Tuning an antibody against a PqqD family chaperone

The target is a lasso peptide biosynthesis PqqD family chaperone from Bacillaceae, possibly a single domain of it: MHSVHNLSVESMINRNLGFFASDMGGEKVLLSIDSGKYYNLGEIGGQIWDLIESKCSVNNLIETLTTEFAIEQDQCEVQVLEFLESLYKEGLIEIHEI

The starting binder is an antibody Fv: VH: QVQLQQSGPGLVKPSQTLSLTCTVAGGSLIKRGSRWSWIRQPAGKGLEWIGRIDDNLETIYNPSLKSRVTISVDTSKNQFSLRLSSVTAEDTAVYYCARDTVSIRGNSYALEVWGKGTTVTVSS VL: AIRMTQSPSSLSASVGDRVTITCQASQDIGIALNWYQQKPGKAPKLLIYVASRLMTGVPSRFSGSGFGTDFTFTISSLQPEDIATYYCQQDGSDPVTFGQGTKLEIK

Backbone model:
């Protein structure tokens, strides 16, 4: 079992089921079908959610984001890892080591 | 890393238009999520945000400057510029350009990268 | 416009001291609060954004906390190179506004 404490840029990520997504003013908002809880992912976080529709490596996520957005490489890595950890803790994604 | 290089005259006469330019090095001006700000600081005083322009060329200005401000881009030169019309002695300050942070949730716009500043004196 | 009030306006402390600066917003800004260091003749430098997140390369002796209207900036063990003026700044509502600054000196 891969733990949140070992999340790295080489990890693979996929969505968990049970969430409805909508676009609200350019920001992605998820609704948990089971709990009714809302999650605001923001603009770039919404793009991350879209990119992980299929199983995806964290490295590939970072490369895509730094190519498309004006986020610096070192800041992107830090923020992506923190963002994915928060999604994992809320049960929105699975993390796999390869 | 993005670096900002400021240029423009340091002396401007009252009633004229102040024009300053900021050249972006090490990155693209119009990359998605980019936001570019101008800030000023009178000698011995605090900081005043003037306005910003984003990658969609949409501008927001400080209401205190009452439409005397125009912020624009020249993508061919990778530059953004400030024009402040009808200047008075009260516009004497150090002027800074800056790039806003990009955050994943889009919930914060700190001023991450700063130019070195241009001292502008408005005097006859 | 949201008014930002810093306390104190100036502060003297010894090397090794814990230094605390506060910033109060006139209305709720959530975590949309940033901290800058400015040395004489230099541009401000962003140290902390979203209330508590350190910029890459900023020493761990710097920290920030707060939510809503009340925010705190702390230097856990003051160093000689920390002599500067410190500003808080909100970006929760346009126009962006800054606190009036806190001048920090070494005794």
């Amino acid at each position: 079992m891969h733990s949140v404490h070992n999340l790295s840029v080489e990890s693979m990520i996929n969505r968990n089921l049970g969430f409805f997504a909508s676009d609200m003013g350019g920001e992605k908002v998820l609704l948990s079908i089971d709990s009714g809880k809302y999650y605001n992912l923001g603009e770039i976080g919404g793009q991350i959610w879209d990119l992980i529709e299929s199983k995806c490596s964290v490295n590939n996520l970072i490369e895509t984001l730094t190519t498309e957005f004006a986020i610096e490489q070192d800041q992107c890595e830090v923020q992506v890892l923190e963002f994915l950890e928060s999604l994992y803790k809320e049960g929105l994604i699975e993390i796999h080591e390869i | 890393q993005v670096q900002l290089q400021q240029s423009g005259p340091g002396l401007v006469k009252p009633s004229q238009t102040l024009s300053l330019t900021c050249t972006v090095a090490g990155g693209s001006l119009i990359k998605r999520g980019s936001r570019w700000s101008w800030i000023r600081q009178p000698a011995g005083k605090g900081l005043e945000w003037i306005g910003r322009i984003d990658d969609n060329l949409e501008t927001i200005y400080n209401p205190s400057l009452k439409s005397r401000v125009t912020i624009s881009v020249d993508t061919s030169k990778n530059q953004f510029s400030l024009r402040l019309s009808s200047v008075t002695a009260e516009d004497t300050a150090v002027y800074y350009c800056a790039r806003d942070t990009v955050s994943i949730r889009g919930n914060s716009y700190a001023l991450e990268v700063w130019g070195k500043g241009t001292t502008v004196t408005v005097s006859s | 416009a949201i008014r930002m009030t810093q306390s104190p306006s100036s502060l003297s402390a010894s090397v090794g001291d814990r230094v605390t600066i506060t910033c109060q917003a006139s209305q709720d800004i959530g975590i949309a609060l940033n901290w800058y260091q400015q040395k004489p003749g230099k541009a401000p430098k962003l140290l902390i954004y979203v209330a508590s997140r350190l910029m890459t390369g900023v020493p761990s002796r710097f920290s920030g906390s707060g939510f809503g209207t009340d925010f705190t900036f702390t230097i856990s063990s003051l160093q000689p190179e920390d002599i500067a003026t410190y500003y808080c700044q909100q970006d929760g509502s346009d126009p962006v506004t800054f606190g009036q600054g806190t001048k920090l000196e070494i005794k």

All structures and binding effects here are computed rather than measured, and may be mistaken. Binder residues carry H: for the heavy chain or L: for the light chain, and target residues have no prefix. Numbering runs sequentially along each chain, not by an antibody scheme.

The site is mostly helical. It combines nonpolar I44, I48, V80 and F83 with acidic E43, E68 and E82, polar Q75 and Q79, and a loop from F69 to E72. At the start, CDR-H3 reaches the nonpolar group, CDR-H1 lies against the loop, and CDR-L2 meets Q75 and E82. Each variant is built on and compared with the baseline, the best design so far.

Q: H:R32 forms salt bridges with E43 and E68 and rests against F69, while H:G33 grazes A70. What happens with H:R32V and H:G33D?

A: Predicted binding is much weaker, and no reliable pose emerges. Removing a positive charge and adding a negative one beside two glutamates probably creates repulsion, though neither swap is tested alone.

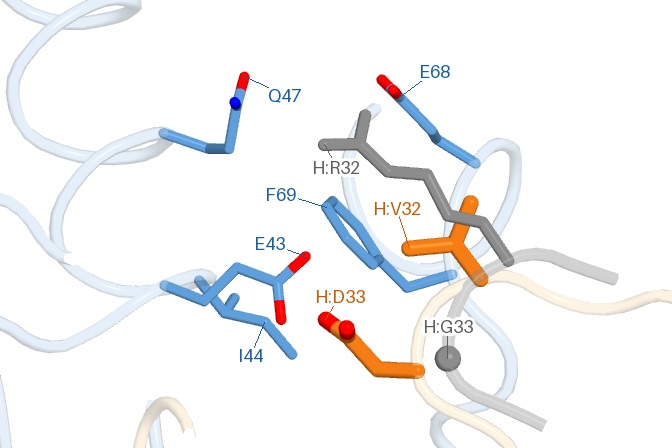
H:R32V and H:G33D, laid onto the earlier pose near E43, E68 and F69, with old side chains gray, new ones orange and target residues blue. Only one of the repeated predictions is pictured each time, with dashes for its possible hydrogen bonds; the description keeps to bonds found in a majority of the models.

Q: H:E112 lightly touches E72 and Q75, and L:M55 just reaches Q75. How do H:E112D and L:M55F fare?

A: They bring a large predicted loss, and the binder cannot be placed with confidence. The faint original contacts do not explain why.

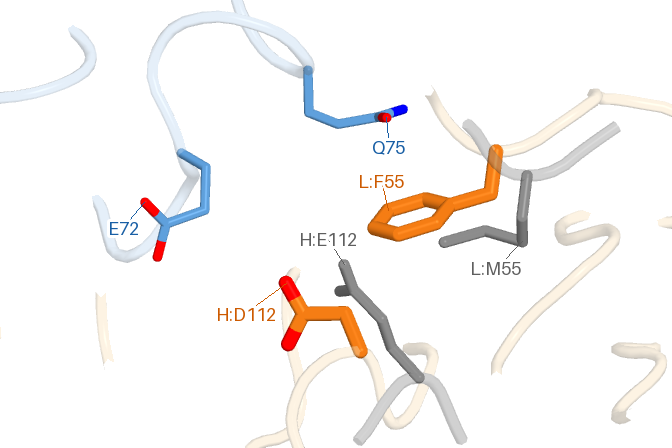
L:M55F and H:E112D with target E72 and Q75.

Q: H:V102 lies against A70 and I71, its backbone hydrogen bonded to Q79. L:M55 grazes Q75, while H:R35 and L:D91 have no lasting target contact. What follows from H:R35Y, H:V102L, L:M55F and L:D91S?

A: The set is computed to be strongly unfavorable. With four swaps and no dependable structure, the cost cannot be assigned to any one.

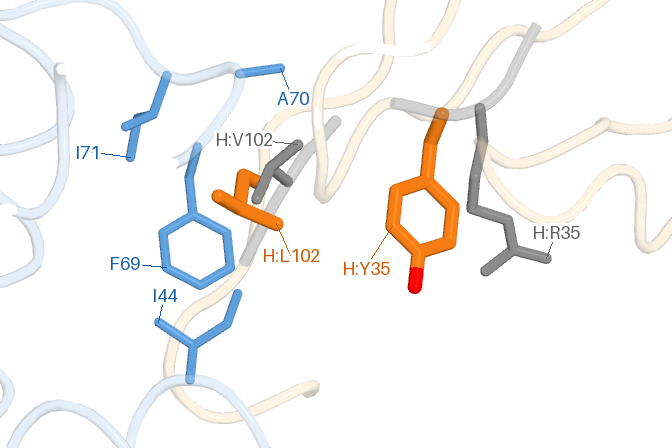
H:V102L and H:R35Y with target I44, F69, A70 and I71.

Q: H:R32 pairs with E43 and E68, and H:R105 touches F83 and hydrogen bonds to S86 and the N40 backbone. L:S52 makes no regular contact, and L:M55 brushes Q75. What about H:R32K, H:R105F, L:S52D and L:M55Q?

A: Predicted binding is far weaker, with no trustworthy pose. The set makes the binder more negative, which may suit this acidic site poorly.

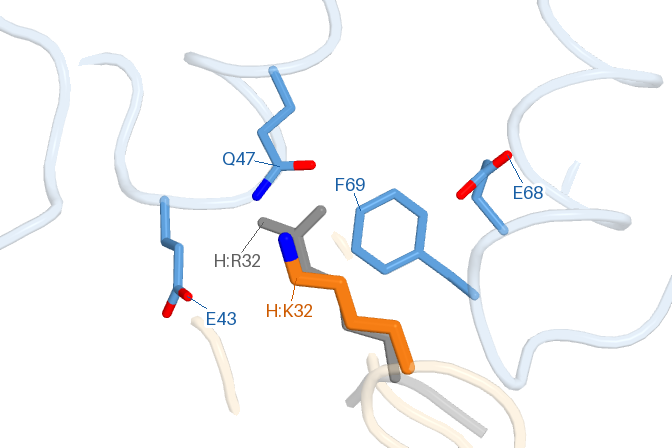
H:R32K with target E43, Q47, E68 and F69.

Q: H:A110, in CDR-H3, has no consistent contact with the target. Does H:A110S matter?

A: Yes, it is a large predicted loss and leaves the pose uncertain. Contacts offer no explanation, though the added hydroxyl might disturb the shape of CDR-H3.

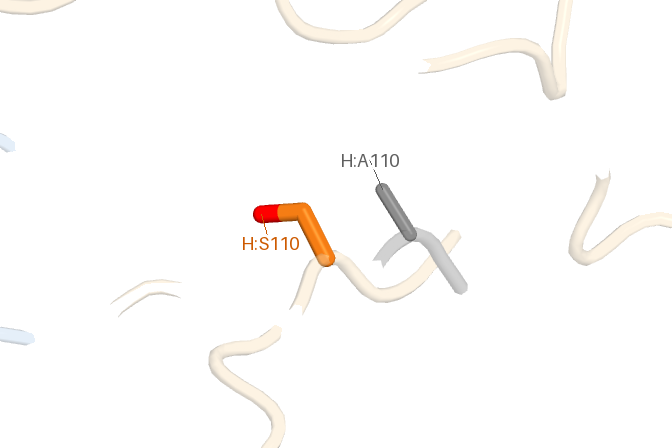
H:A110S, with no target residue close enough to draw.

Q: H:S34 skims A70, and H:R105 touches F83 while bonding to N40 and S86. What do H:S34A and H:R105I do?

A: Predicted binding is stronger, and both swaps enter the baseline. H:A34 still skims A70, while H:I105 gives up the hydrogen bonds and settles against E82 and F83. Elsewhere, H:V102 shifts from A70 and I71 to I44, and H:R32 loses its E43 salt bridge but gains a backbone bond with E68. A compact nonpolar side chain plausibly suits the surface around F83, but either swap could contribute.

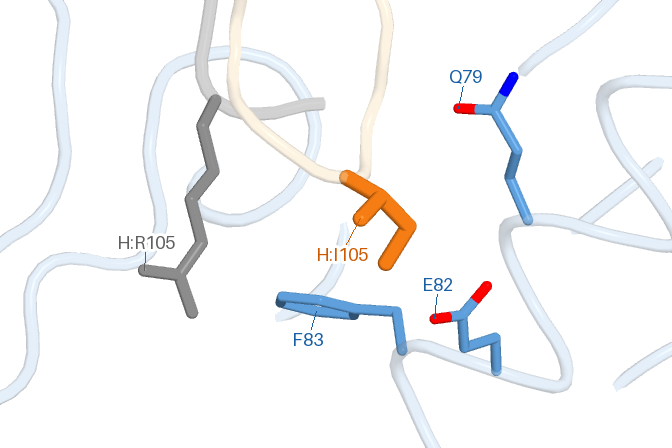
H:R105I with target Q79, E82 and F83, the old binder laid onto the new pose.

Q: H:I104, in CDR-H3, sits among I44, I48, I71, Q79, V80 and F83. How does this pocket take H:I104F?

A: The swap is computed to be highly unfavorable. The ring reaches L65, but both it and H:I105 lose F83, and L:Y49 loses its hydrogen bond to Q79. The extra bulk seems to push neighboring contacts out of place.

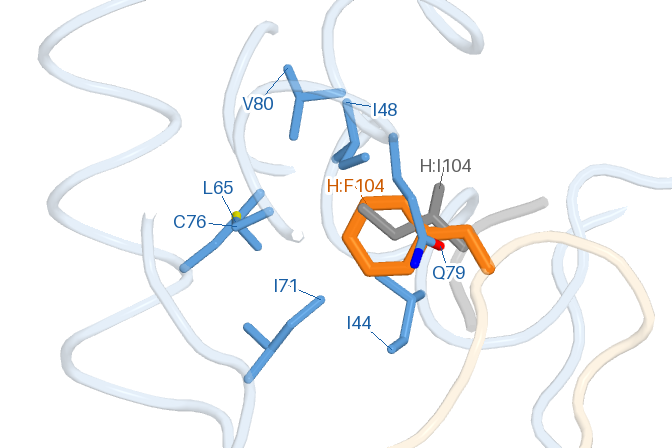
H:I104F among target I44, I48, L65, I71, Q79 and V80.

Q: H:S103 only brushes Q79. L:T56 hydrogen bonds to D74 and Q75 and leans on V78. What comes of H:S103I with L:T56P?

A: The result is a large predicted loss. H:I103 makes only glancing contacts, and L:P56 touches D74 and Q75 without bonding to them. L:Y49 also loses its bonds to Q75 and Q79. Proline has neither a hydroxyl nor a backbone NH to donate, which may account for part of the cost.

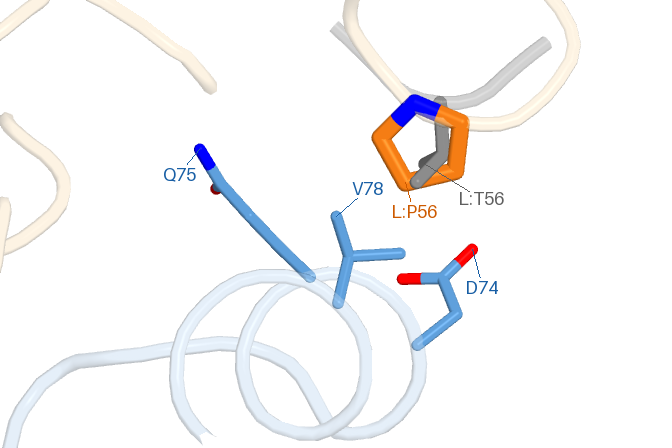
L:T56P with target D74, Q75 and V78.

Q: H:V102 now rests on I44. What does H:V102L do alone?

A: Predicted binding is much stronger, and the swap joins the baseline. Leucine keeps I44 and also reaches E43, so its extra length probably covers the start of that helix better. The same swap was in an earlier losing set, which shows that a group's result is no verdict on each member.

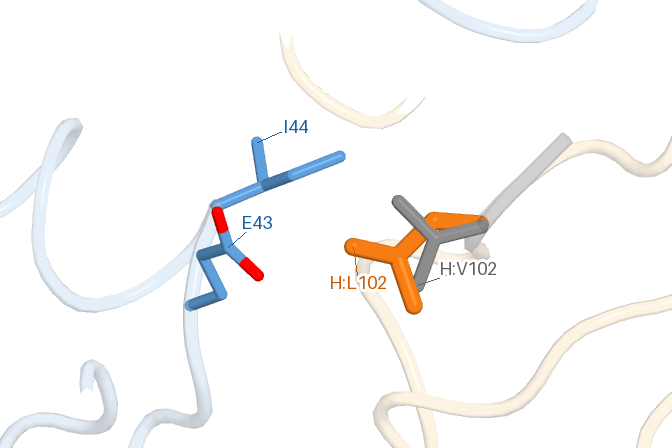
H:V102L with target E43 and I44.

Q: H:S103 grazes I44 and Q79, H:I104 fills the pocket, framework residue L:Y49 hydrogen bonds to Q79, and L:R53 forms a salt bridge with E82. What about H:S103G, H:I104A, L:Y49F and L:R53L?

A: Together they are computed to be very unfavorable, and no convincing pose results. Pocket filling, a bonding hydroxyl and a positive charge all go at once, and any of these could matter.

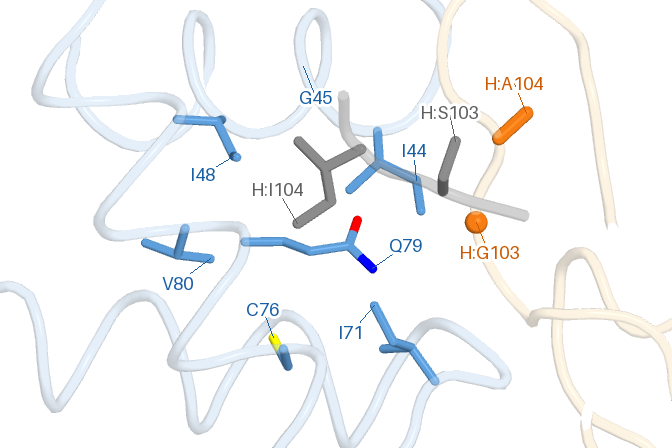
H:I104A and H:S103G, laid onto the earlier pose near target I44, I48, I71, Q79 and V80.

Q: H:N107, in CDR-H3, lies against G42 and hydrogen bonds to E27 and the E43 backbone. How does H:N107K fare near these acids?

A: Predicted binding weakens sharply. Lysine keeps the G42 contact but makes neither bond. The short amide apparently offers a geometry that a longer, positively charged side chain cannot match.

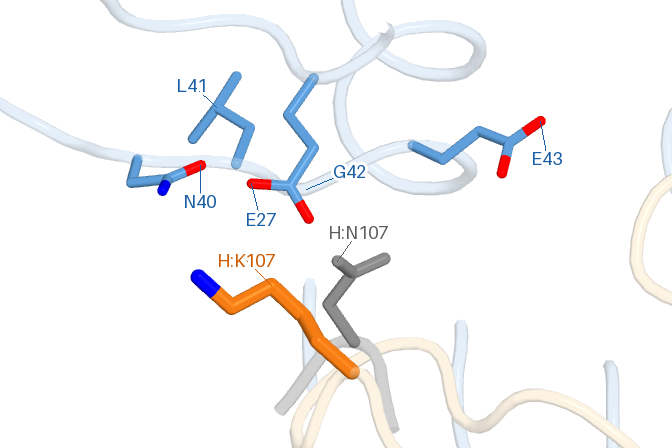
H:N107K with target E27, G42 and E43.

Q: H:S28 and L:D91 make no stable target contact, H:E112 skims E72 and Q75, and L:M55 now rests on Q75. What happens with H:S28P, H:E112D, L:M55F and L:D91S?

A: This is a predicted gain, and all four carry forward. Of these, only L:F55 holds a target contact, still with Q75. Nearby, H:K31 gains contact with E68 and a bond to the F69 backbone, and H:T101 meets A70, while H:R99 leaves A70 and H:R32 loses its backbone bond to E68. Proline may steady CDR-H1, but its effect is not isolated. H:E112D and L:M55F lost heavily on the starting design, so their effect appears to depend on the surrounding sequence.

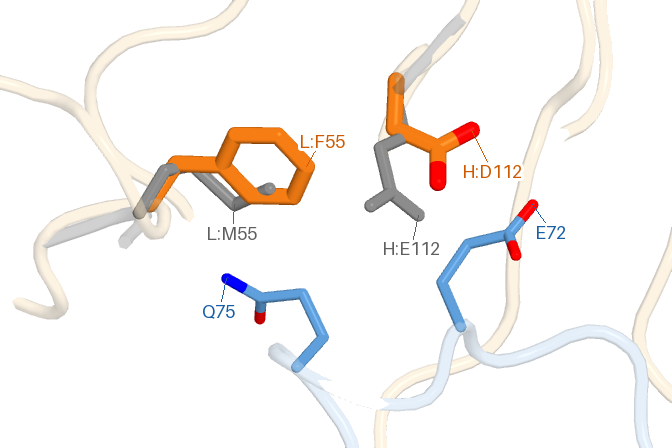
L:M55F and H:E112D beside target E72 and Q75.

Q: H:L102 covers E43 and I44, and L:T56 touches and hydrogen bonds to D74 and Q75. What do H:L102M and L:T56N bring?

A: Predicted binding is weaker. Methionine keeps leucine's partners, but asparagine holds only a backbone bond to Q75. The H:K31 bond to F69, the H:T101 contact with A70 and an H:I105 backbone bond to Q79 also go. Losing threonine's hydroxyl is a plausible cause, in line with the proline variant, though both came with a second swap.

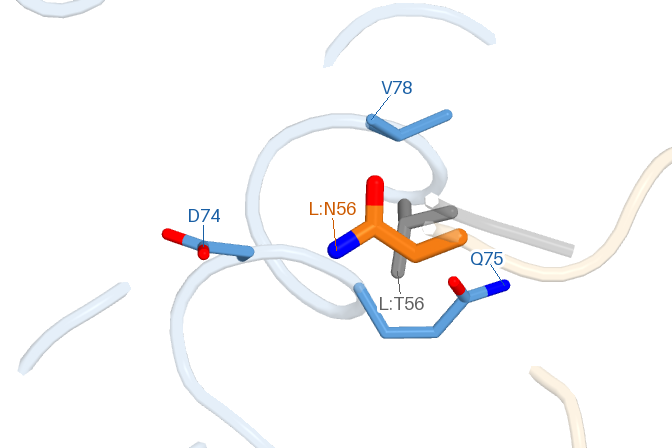
L:T56N with target D74, Q75 and V78.

Q: L:R53, in CDR-L2, lies along E82 and forms a salt bridge with it. What is the effect of L:R53K?

A: Predicted binding is about the same, and the baseline keeps arginine. Lysine makes the same contacts, suggesting that either positive side chain serves here.

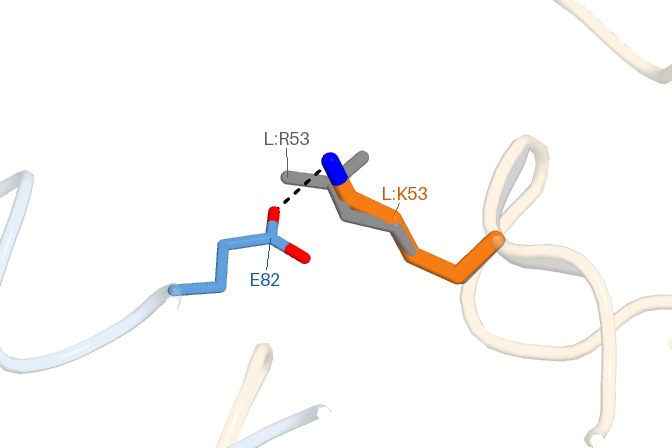
L:R53K with target E82.

Q: H:I104 occupies the nonpolar pocket, and L:Y49 hydrogen bonds to Q75 and Q79. How do H:I104S and L:Y49R fare?

A: They give a large predicted loss. Serine retains only the backbone bond to Q79, and H:I105 moves onto I44 and I48. L:R49 trades both glutamine bonds for a salt bridge with E82, which probably cannot repay the lost packing and hydrogen bonds.

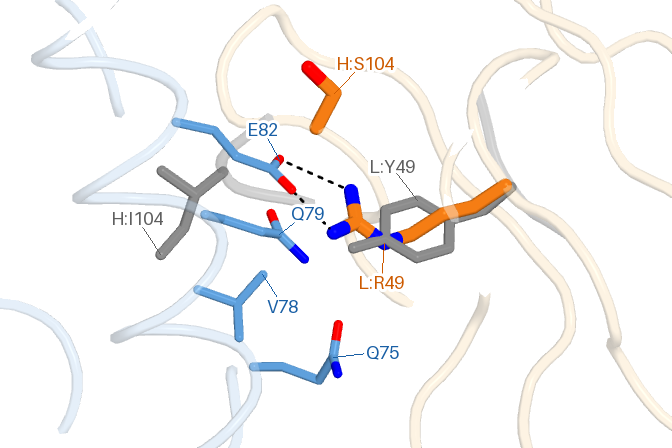
H:I104S and L:Y49R with target Q75, V78, Q79 and E82, the old binder laid onto the new pose.

Q: H:I104 still touches I44, I48, I71, Q79, V80 and F83, but the baseline has changed since phenylalanine was first tried. What does H:I104F do now?

A: Once again, predicted binding is much weaker. The ring adds L65 and C76 but drops F83, while H:T101, H:L102 and H:I105 each lose an interaction. Seen on two backgrounds, this suggests that the ring fits only at the expense of the rest of CDR-H3.

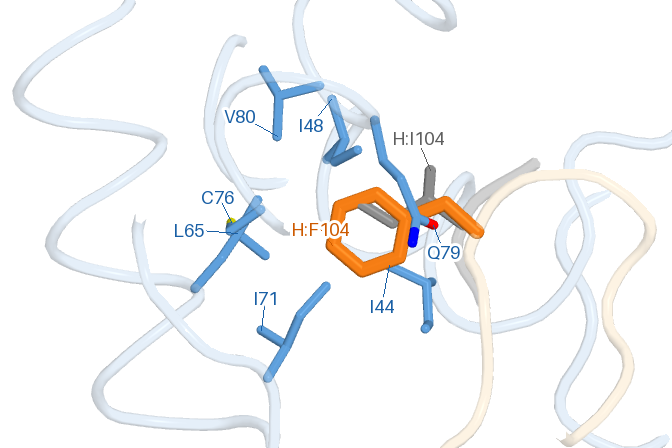
H:I104F among target I44, I48, L65, I71, C76 and V80.

Q: Neither H:L57 in CDR-H2 nor H:L111 in CDR-H3 stays in touch with the target. What follows from H:L57E and H:L111M?

A: The pair is computed to be roughly neutral and is not kept. H:T101 picks up I71, but both new side chains remain off the interface, which likely explains the tolerance.

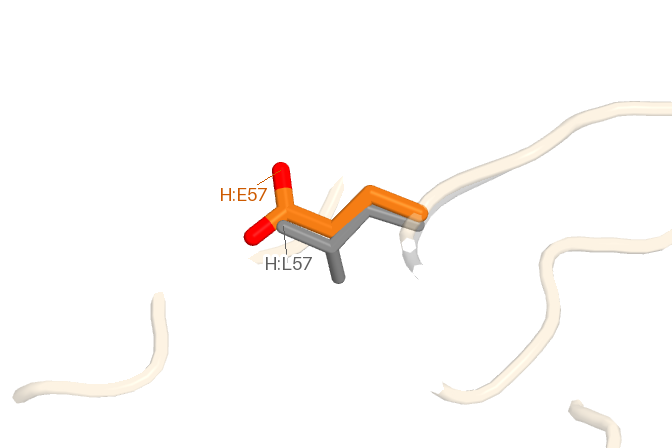
H:L57E, with no target residue near enough to show.

Q: H:T101 rests on A70, and L:V96, in CDR-L3, has no persistent contact. What about H:T101V with L:V96L?

A: Predicted binding is essentially unchanged, so the baseline stands. H:V101 touches both A70 and I71, L:L96 stays clear of the target, and H:K31 loses its bond to F69. These small changes may cancel.

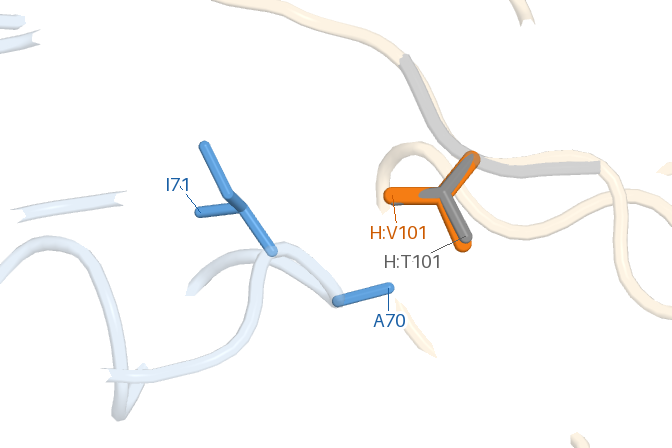
H:T101V with target A70 and I71.

The best design overall carries H:S28P, H:S34A, H:V102L, H:R105I, H:E112D, L:M55F and L:D91S. Its predicted binding is much stronger than that of the start, and its interface is modelled with confidence.

Its sequence is: VH: QVQLQQSGPGLVKPSQTLSLTCTVAGGPLIKRGARWSWIRQPAGKGLEWIGRIDDNLETIYNPSLKSRVTISVDTSKNQFSLRLSSVTAEDTAVYYCARDTLSIIGNSYALDVWGKGTTVTVSS VL: AIRMTQSPSSLSASVGDRVTITCQASQDIGIALNWYQQKPGKAPKLLIYVASRLFTGVPSRFSGSGFGTDFTFTISSLQPEDIATYYCQQSGSDPVTFGQGTKLEIK

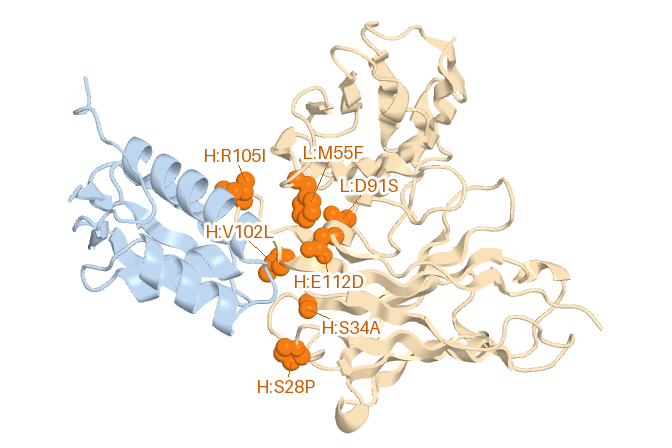
The whole final complex, with the target pale blue, the binder pale orange and side chains that differ from the start as orange spheres.

For this target, the predictions favor a core of branched nonpolar side chains in CDR-H3: H:I104 in the pocket lined by I44, I48, I71, V80 and F83, H:L102 over E43 and I44, and H:I105 against E82 and F83. The first two choices have the support of single swaps.

Around that core, they favor positive charges facing the acids, with H:R32 at E43 and E68, H:R99 at E72, and either L:R53 or L:K53 at E82. They also favor well-placed hydrogen bonds: H:N107 to E27 and E43, H:K31 to the T66 and F69 backbones, L:Y49 to Q75 and Q79, and L:T56 to D74 and Q75.

They disfavor phenylalanine in place of H:I104, lysine in place of H:N107, and serine in place of H:A110, even though that alanine makes no lasting contact. Less certainly, since the swaps came in groups, they argue against shrinking H:I104, making CDR-H1 more acidic, or removing the hydroxyls of L:Y49 and L:T56.